A nanobody against an ArsR family regulator, mutant by mutant

The target is an ArsR family transcriptional regulator from Methanobrevibacter; the sequence shown may be just one domain of it.

Target sequence: MISLIMKSNFSIMENKYIDEIGFVKISEQRQKIMKDLKDKLKIPTEIAKSTNMSVSEVSRSLRTLKDKKLVICLNEDKRVGRVYTLTEKGKEVLKYIE

Starting nanobody, with residues numbered straight along the chain: QVQLQESGGGLVQAGGSLRLSCAASGNTSIIPVDGWYRQAPGKEREFVAGIAGESTAYADSVKGRFTISRDNAKNTVYLQMNSLKPEDTAVYYCAAIDSLRLKTYWGQGTQVTVSS

Backbone model:
């Protein structure tokens, strides 16, 4: 009793995040930030140090990544010391970035 | 579908310690990001500490005094609070952050009161 369900499951694993993968791949800054946030909680100044970017570049990229739901902020009510990490979507997209 | 229950709050003298616990139940597939927040009377809720895997982050006001940790086997997050100050008086809430659905689950809160 062979099921055709196994074949279709592999097809379902195709790139539901193809637009987000492309969004990240076209920007070295977005890639660096996402790699730096893998399994980590960081504020923009820490990310800037790790990626050798300015804080303003990091903050701008974080805003666009958050708009795409690739990162989240744990303390949106603060202006300083905002803590970021990858979403589950962000972690999935990161698998396609090398 | 995640329910959170805080415990361990109470009244303590300045300089003292408390350990808060947050037990998760319900559909408790591992939620990779947990946090503690607090709200003092007349103030907005503020971030205290967060944990994701081995990585932690703290509000500046609690760094060096508070430690967040997680026991995955018990689905429980802890906040060890040392060197408590009257300014730490607040209701403390744990949060579990479902970063797939972008939804935060909150506990009901536990009162911490630090007397002079």
């Amino acid at each position: 009793m062979i099921s055709l369900i196994m074949k279709s499951n592999f097809s379902i694993m195709e790139n539901k995040y193809i637009d987000e993968i492309g969004f990240v791949k076209i920007s070295e800054q977005r890639q660096k930030i996402m790699k730096d946030l893998k399994d980590k909680l960081k504020i923009p100044t820490e990310i800037a140090k790790s990626t050798n970017m300015s804080v303003s570049e990091v903050s701008r990229s974080l805003r666009t990544l958050k708009d795409k739901k690739l990162v989240i902020c744990l303390n949106e009510d603060k202006r300083v010391g905002r803590v970021y990490t990858l979403t589950e979507k962000g972690k999935e997209v990161l698998k396609y970035i090398e | 579908q995640v329910q959170l229950q805080e415990s361990g709050g109470g009244l303590v003298q300045a300089g003292g310690s408390l350990r808060l616990s947050c037990a998760a139940s319900g559909n408790t597939s591992i939620i990779p990001v947990d946090g503690w927040y607090r709200q003092a009377p007349g103030k907005e809720r503020e971030f205290v500490a967060g944990i994701a895997g081995e990585s932690t982050a703290y509000a500046d006001s609690v760094k060096g005094r508070f430690t967040i940790s997680r026991d995955n086997a018990k689905n429980t997050v802890y906040l060890q609070m040392n060197s408590l100050k009257p300014e730490d008086t607040a209701v403390y809430y744990c949060a579990a952050i479902d970063s797939l659905r972008l939804k935060t689950y909150w506990g009901q809160g536990t009162q911490v009161t630090v007397s002079s």

Everything below about structures and binding comes from a structural model: it is likely to hold, but none of it has been verified by experiment.

The first mutant carries one change in CDR2, p.Ala57Leu. Introduced into the binder, p.Ala57Leu gives a predicted affinity that is badly compromised, so the starting design remains the best design so far. Ala57 sits against the target's Leu41 and Val83. With leucine there, the model finds no placement it trusts. Leucine is much bulkier than alanine, so crowding is a possible cause in this version of the interface.

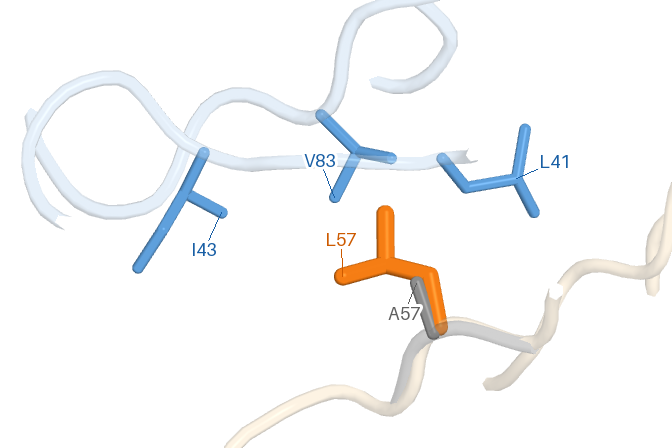
Close-up of p.Ala57Leu, with the old side chain in gray, the new one in orange, and the target's Leu41, Ile43 and Val83 in blue. Each close-up shows one of several predicted models, with close polar atoms joined by dashes; a bond that most other predictions lack is treated as absent in the text.

Next is p.Ser55Met, also in CDR2. Computationally, the binder carrying p.Ser55Met binds far less favorably than the best design so far, which is kept. Ser55 rests on the target's Lys40, and its side chain hydrogen-bonds to the backbone of Leu41. The mutant has no reliable modelled pose. Methionine's side chain cannot donate a hydrogen bond as serine's can, and that loss probably matters here.

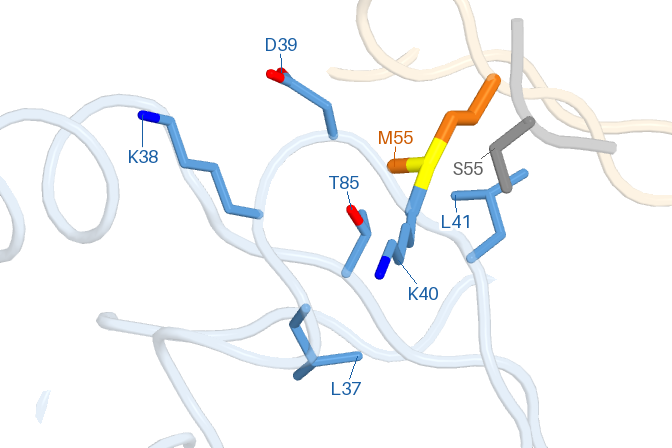
Close-up of p.Ser55Met, with target residues including Asp39, Lys40 and Leu41.

Two changes come together now: p.Pro32Lys in CDR1 and p.Gly50Ser in CDR2. The double mutant is thought to leave this binder much less able to bind the target, and neither change is carried forward. Pro32 only grazes the target's Glu88, and Gly50 only grazes Leu41. The model cannot place the mutant with confidence. A lysine near a glutamate looks reasonable on charge alone, so the contacts do not explain this result.

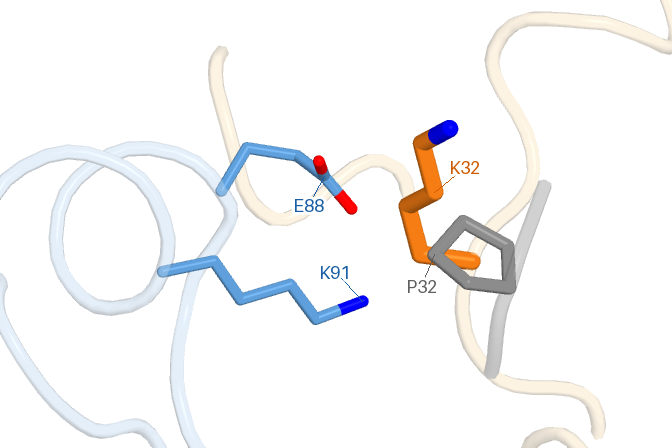
Close-up of p.Pro32Lys, laid onto the earlier design's pose, with the target's Glu88 and Lys91.

This mutant has three changes: p.Val33Leu in CDR1, plus p.Leu100Ile and p.Leu102Gln in CDR3. Summary for the trio: a large predicted setback, and the best design so far is unchanged. Val33 packs against the target's Leu74, Leu100 against Glu88 and Leu102 against Lys69. None of these contacts can be traced in the mutant, whose pose is uncertain. Glutamine swaps an apolar side chain for a polar one, which may contribute, but the three effects cannot be separated.

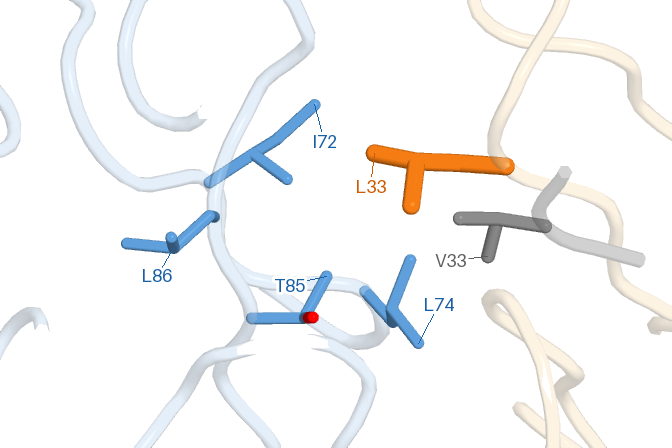
Close-up of p.Val33Leu, with target residues including Ile72, Leu74 and Thr85.

Another triple mutant follows: p.Ser55Arg in CDR2, with p.Ile97Gly and p.Ser99Ala in CDR3. For this variant, predicted affinity for the target falls far below that of the best design so far, which stands. Ser55 and Ser99 each use their side chain to hydrogen-bond to target backbone, at Leu41 and Glu88 respectively, while Ile97 lightly touches Ile72 and Leu74. The mutant yields no dependable pose. Alanine cannot replace the hydrogen bond from Ser99, a likely part of the trouble, though not one this mutant isolates.

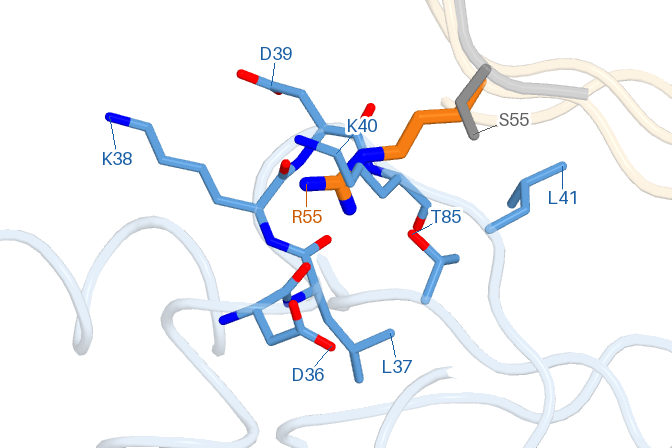
Close-up of p.Ser55Arg, laid onto the earlier design's pose, with target residues including Asp39, Lys40 and Leu41.

CDR3 takes both changes in the next mutant, p.Ser99Gly and p.Leu102Ile. Of the two, the best design so far and this variant, the better binder by prediction is clearly the best design so far. Ser99 packs on the target's Thr87 and bonds to the backbone of Glu88; Leu102 lies against Lys69. The model is unsure where the mutant sits. Glycine has no side chain to do serine's job, which may be part of the reason.

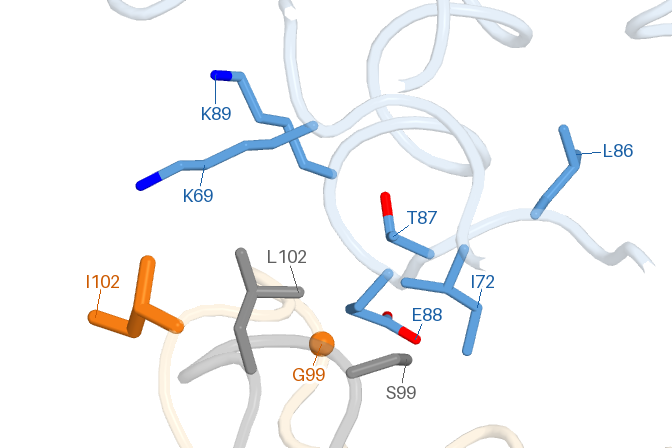
Close-up of p.Ser99Gly and p.Leu102Ile, with target residues including Lys69, Thr87 and Glu88.

Here the changes are p.Pro32Glu in CDR1 and p.Ser99Gln and p.Leu100Asn in CDR3. Introduced together, they give a predicted affinity that is severely compromised, and all three are dropped. All three positions lie near the target's Glu88, and Ser99 also packs on Thr87. No clear pose emerges for the mutant. Asparagine is more polar than leucine and may suit position 100 less well, but the mutant cannot show which change does the harm.

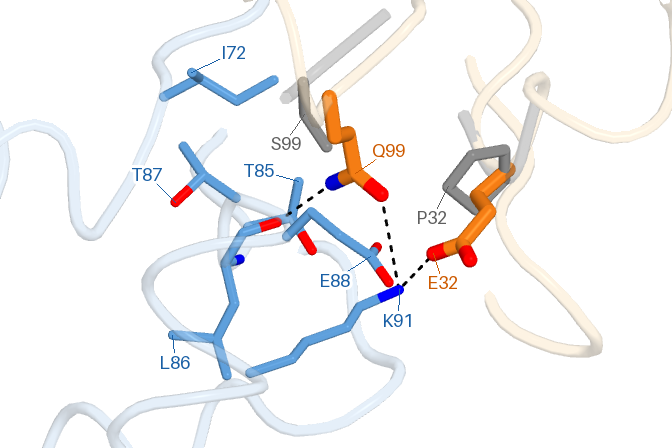
Close-up of p.Ser99Gln and p.Pro32Glu, with target residues including Thr87, Glu88 and Lys91.

Two phenylalanines and an asparagine arrive in the next mutant: p.Thr56Phe in CDR2, and p.Ile97Phe and p.Ser99Asn in CDR3. Computationally, the binder carrying them binds much less favorably than the best design so far, which keeps its place. Thr56 barely meets the target's Leu41, Ile97 lightly touches Ile72 and Leu74, and Ser99 holds Thr87 and Glu88. The mutant's pose is not trustworthy. Both phenylalanines add bulk, so a poor fit is plausible, but the contacts cannot confirm it.

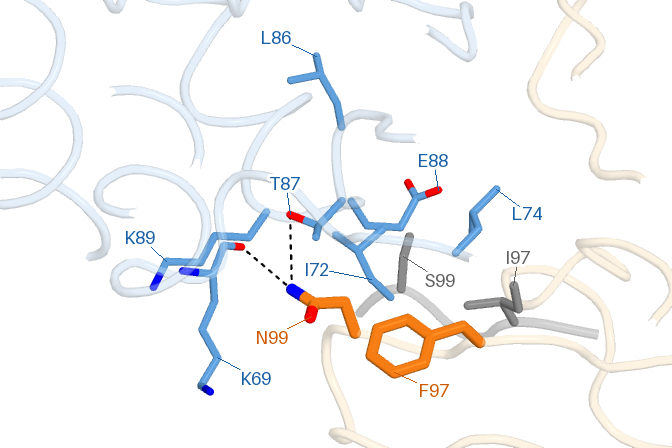
Close-up of p.Ser99Asn and p.Ile97Phe, with target residues including Ile72, Leu74, Thr87 and Glu88.

Position 99 is now changed alone, with p.Ser99His. The p.Ser99His variant is thought to leave this binder far less able to bind the target, so serine stays. Ser99 packs on the target's Thr87 and hydrogen-bonds to the backbone of Glu88, and the model offers no firm pose once histidine replaces it. Histidine is polar too, but much larger, so size is the likelier problem.

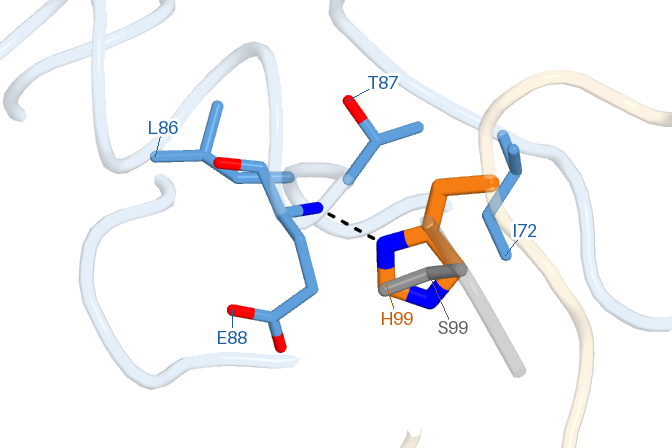
Close-up of p.Ser99His, with the target's Ile72, Leu86, Thr87 and Glu88.

A small change in CDR2 is next, p.Ala52Ser. Summary for p.Ala52Ser: a large setback, as predicted, and alanine is retained. Ala52 packs on the target's Leu41, and the serine mutant cannot be placed reliably. Serine's hydroxyl may suit apolar Leu41 less well than alanine's methyl, though so large an effect from so small a change is hard to account for.

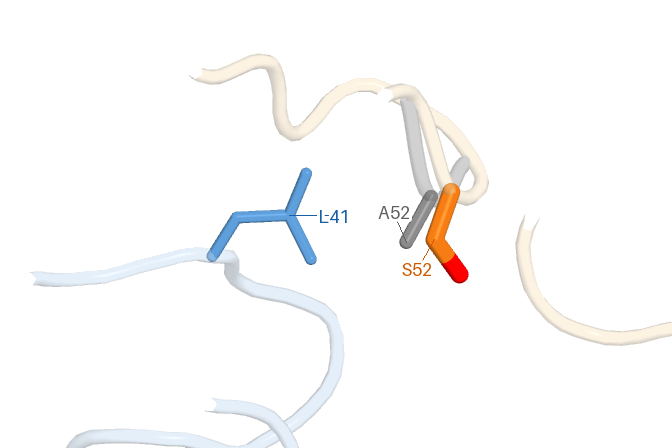
Close-up of p.Ala52Ser, laid onto the earlier design's pose, with the target's Leu41.

The next mutant combines p.Ala52Lys and p.Ala57Leu in CDR2 with p.Leu100Phe in CDR3. For this variant, predicted affinity rises above that of the best design so far, and all three changes are carried forward. Lys52 packs on the target's Asp39, Leu41 and Thr85, and hydrogen-bonds to Thr85 and to the backbone of Leu86. Leu57 spans Leu41, Lys42, Ile43 and Val83, while Phe100 stays on Glu88. The binder's Glu46 loses its salt bridge with Lys78. Lysine's length and charge probably help it reach polar partners that alanine could not, but the gain belongs to the set.

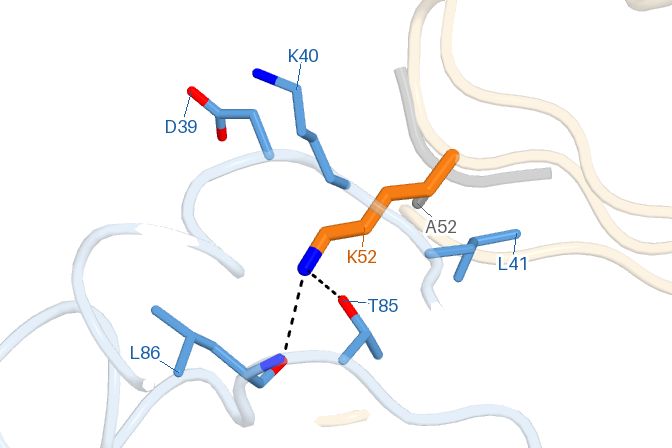
Close-up of p.Ala52Lys, with the target's Asp39, Lys40, Leu41, Thr85 and Leu86.

On that background come p.Gly50Arg and p.Ser55Tyr in CDR2 and p.Ser99Ala in CDR3. Of the two, the best design so far and this variant, the better predicted binder is the best design so far. The nanobody settles in a different pose. Arg50 packs on the target's Lys40 and Leu41 and bonds to the backbone of Asp39, while Tyr55 moves to Leu74, Asn75 and Val83. Ala99 now packs on the target's Glu46, and serine's hydrogen bonds with Glu88 are gone. New contacts apparently do not make up for the old ones, and the shift in pose prevents blaming one change.

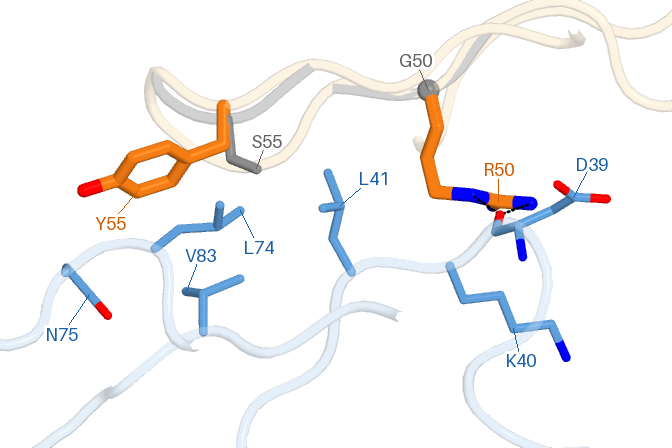
Close-up of p.Ser55Tyr and p.Gly50Arg, with the old binder laid onto the new pose and target residues including Asp39, Leu41, Leu74 and Val83.

The next set is p.Gly50Val and p.Ile51Ser in CDR2 with p.Ser99Gly in CDR3. Introduced into the binder, it gives a predicted affinity that is heavily compromised, and none of it is kept. Val50 gains packing on the target's Leu41 and Leu74, and Ser51 grazes Leu41 much as Ile51 did. Gly99, however, has no lasting contact where Ser99 had Thr87 and Glu88, and framework Tyr37 loses its hydrogen bond to the backbone of Leu74. The missing side chain at 99 is a plausible factor, not a proven one.

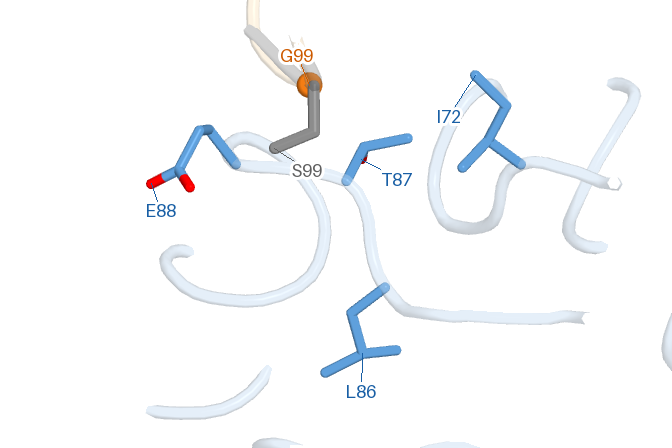
Close-up of p.Ser99Gly, with the target's Ile72, Leu86, Thr87 and Glu88.

Two CDR3 changes follow, p.Ser99Thr and p.Leu102Met. Computationally, the binder carrying both binds more favorably than the best design so far, and both are carried forward. Thr99 still packs on the target's Thr87 and keeps the backbone-to-backbone hydrogen bond with Glu88, but loses the one to Glu88's side chain. Met102 touches the same Lys69, Ile72 and Thr87 as Leu102 did. The listed contacts do not explain the gain.

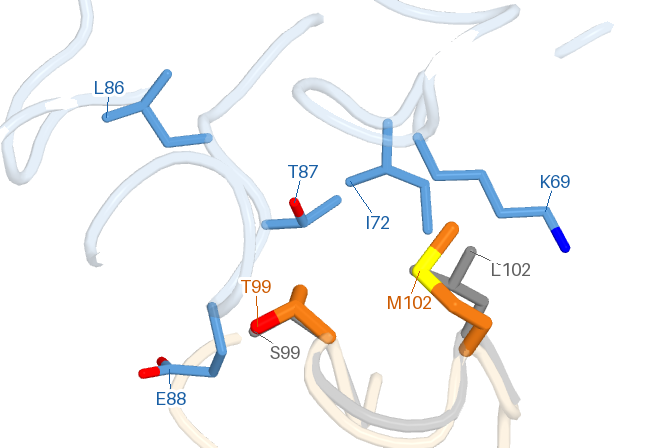
Close-up of p.Ser99Thr and p.Leu102Met, with the target's Lys69, Ile72, Leu86, Thr87 and Glu88.

This mutant takes p.Ser55Tyr and p.Leu57His in CDR2 and p.Phe100Lys in CDR3. The variant is thought to leave this binder less able to bind the target, so the best design so far is unchanged. Tyr55 packs on the target's Asp39 and Lys40 but gives up serine's bond to the backbone of Leu41. His57 keeps Leu41, Ile43 and Val83 but drops Lys42, and Lys100 still lies on Glu88. Histidine is more polar than leucine, perhaps a poorer match for those apolar neighbors, though the three changes are not separated.

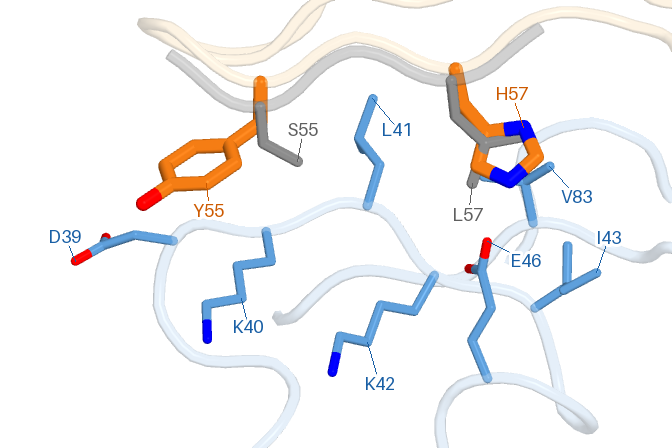
Close-up of p.Leu57His and p.Ser55Tyr, with target residues including Asp39, Lys40, Leu41, Ile43 and Val83.

Three conservative swaps come next: p.Leu57Ile in CDR2, and p.Ile97Leu and p.Phe100Tyr in CDR3. Summary for the set: a neutral change by prediction, and it is not carried forward. Ile57 holds the target's Leu41, Lys42 and Val83 but leaves Ile43. Leu97 touches Ile72 as well as Leu74, Tyr100 stays on Glu88, and Val33 lets go of Leu74. Each new side chain resembles the old one in character, which probably explains the near balance.

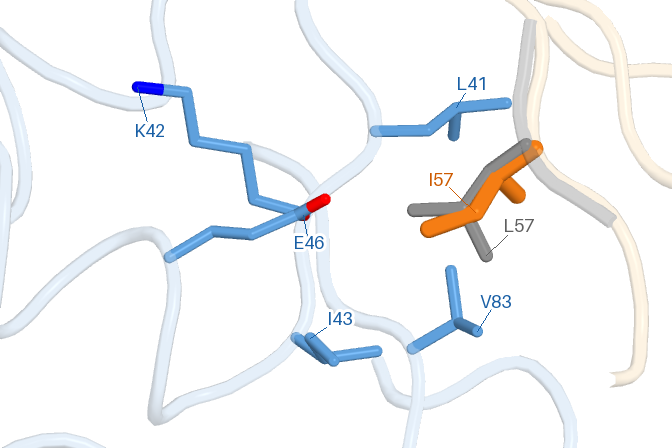
Close-up of p.Leu57Ile, with the target's Leu41, Lys42, Ile43, Glu46 and Val83.

A single CDR1 change is next, p.Pro32Asp. For the p.Pro32Asp variant, predicted affinity for the target rises relative to the best design so far, and Asp32 is carried forward. Pro32 barely meets the target's Glu88, whereas Asp32 puts a like charge close to it, which should not help by itself. Elsewhere, Lys52 packs on Thr85 again, and Thr99 trades its backbone-to-backbone bond with Glu88 for one from its side chain to that backbone. Val33 and Ile97 lose their packing on Leu74. The contacts leave the gain unexplained.

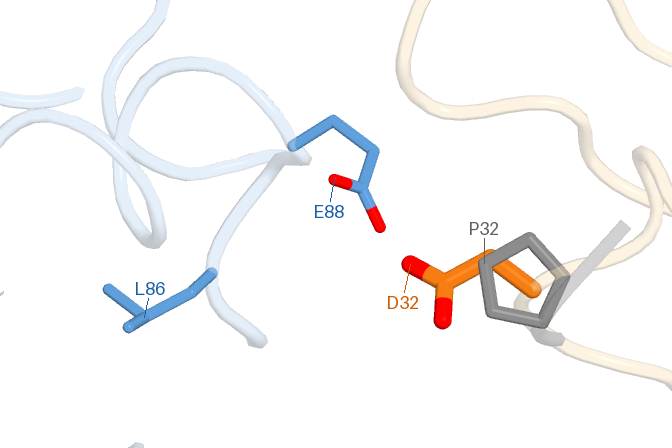
Close-up of p.Pro32Asp, with the target's Leu86 and Glu88.

Now p.Ser55Met is tried on the new background. Of the two, the best design so far and the p.Ser55Met variant, the better binder by a wide predicted margin is the best design so far. Met55 still packs on the target's Lys40 but loses the hydrogen bond to the backbone of Leu41. Lys52 also leaves Asp39, and Leu57 leaves Ile43, while Val33 regains Leu74. The lost hydrogen bond is again the likely weak point.

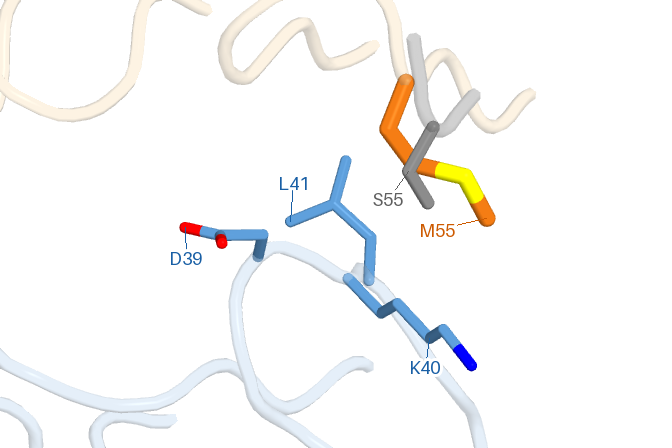
Close-up of p.Ser55Met, with the target's Asp39, Lys40 and Leu41.

The next change is p.Ile97Gly in CDR3. Introduced into the binder, p.Ile97Gly gives a predicted affinity that is greatly compromised, so isoleucine stays. Ile97 only lightly touches the target's Ile72 and Leu74, and Gly97 barely reaches Leu74. Around it, Phe47 loses its packing on Leu74, and Tyr37 moves its hydrogen bond from the backbone of Leu74 to that of Gly81. Losing an apolar side chain here seems to cost more than its light contacts suggest.

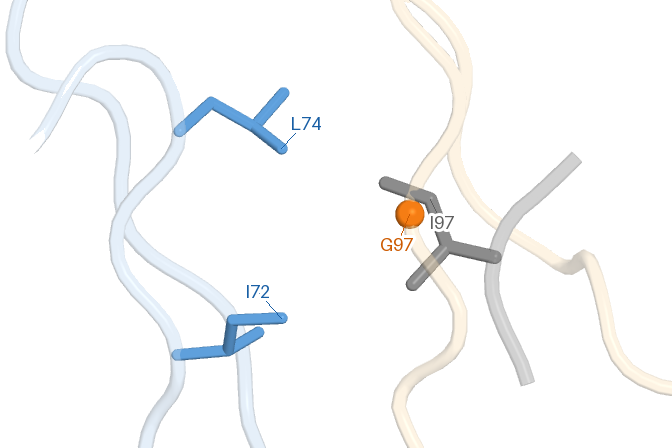
Close-up of p.Ile97Gly, with the target's Ile72 and Leu74.

That was the last mutant. The overall best is the p.Pro32Asp design, which also carries p.Ala52Lys, p.Ala57Leu, p.Ser99Thr, p.Leu100Phe and p.Leu102Met, and it is predicted to bind far better than the starting nanobody.

Final design: QVQLQESGGGLVQAGGSLRLSCAASGNTSIIDVDGWYRQAPGKEREFVAGIKGESTLYADSVKGRFTISRDNAKNTVYLQMNSLKPEDTAVYYCAAIDTFRMKTYWGQGTQVTVSS

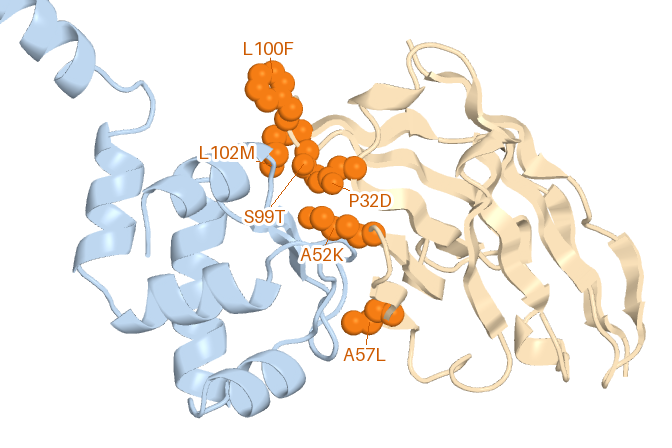
The whole final complex, with the target in pale blue, the binder in pale orange, and the side chains that differ from the start as orange spheres.

As for what this target wants from a binder, the predictions favor a CDR2 that grips the loop around Asp39 to Ile43. Position 52 suits a long, charged lysine that reaches Thr85 and Leu86, while serine there fares badly. Position 55 wants a small side chain that hydrogen-bonds to the backbone of Leu41: methionine fails twice by itself, and arginine and tyrosine appear only in losing sets. Position 57 favors an apolar leucine or isoleucine beside Leu41 and Val83, but leucine pays off only alongside other changes.

In CDR3, position 99 favors a small hydroxyl side chain, serine or threonine, near Thr87 and Glu88; histidine alone is poor, and glycine, alanine, asparagine and glutamine all sit in losing sets. Position 97 should keep an apolar side chain and avoid glycine. Phenylalanine at 100 and methionine at 102 belong to winning sets, so their own shares are unknown. In CDR1, aspartate at 32 is favored despite the nearby Glu88, a result best used without a firm explanation. Framework Tyr37 and Phe47, which meet Leu74 in the final design, look worth preserving, although neither is ever changed here.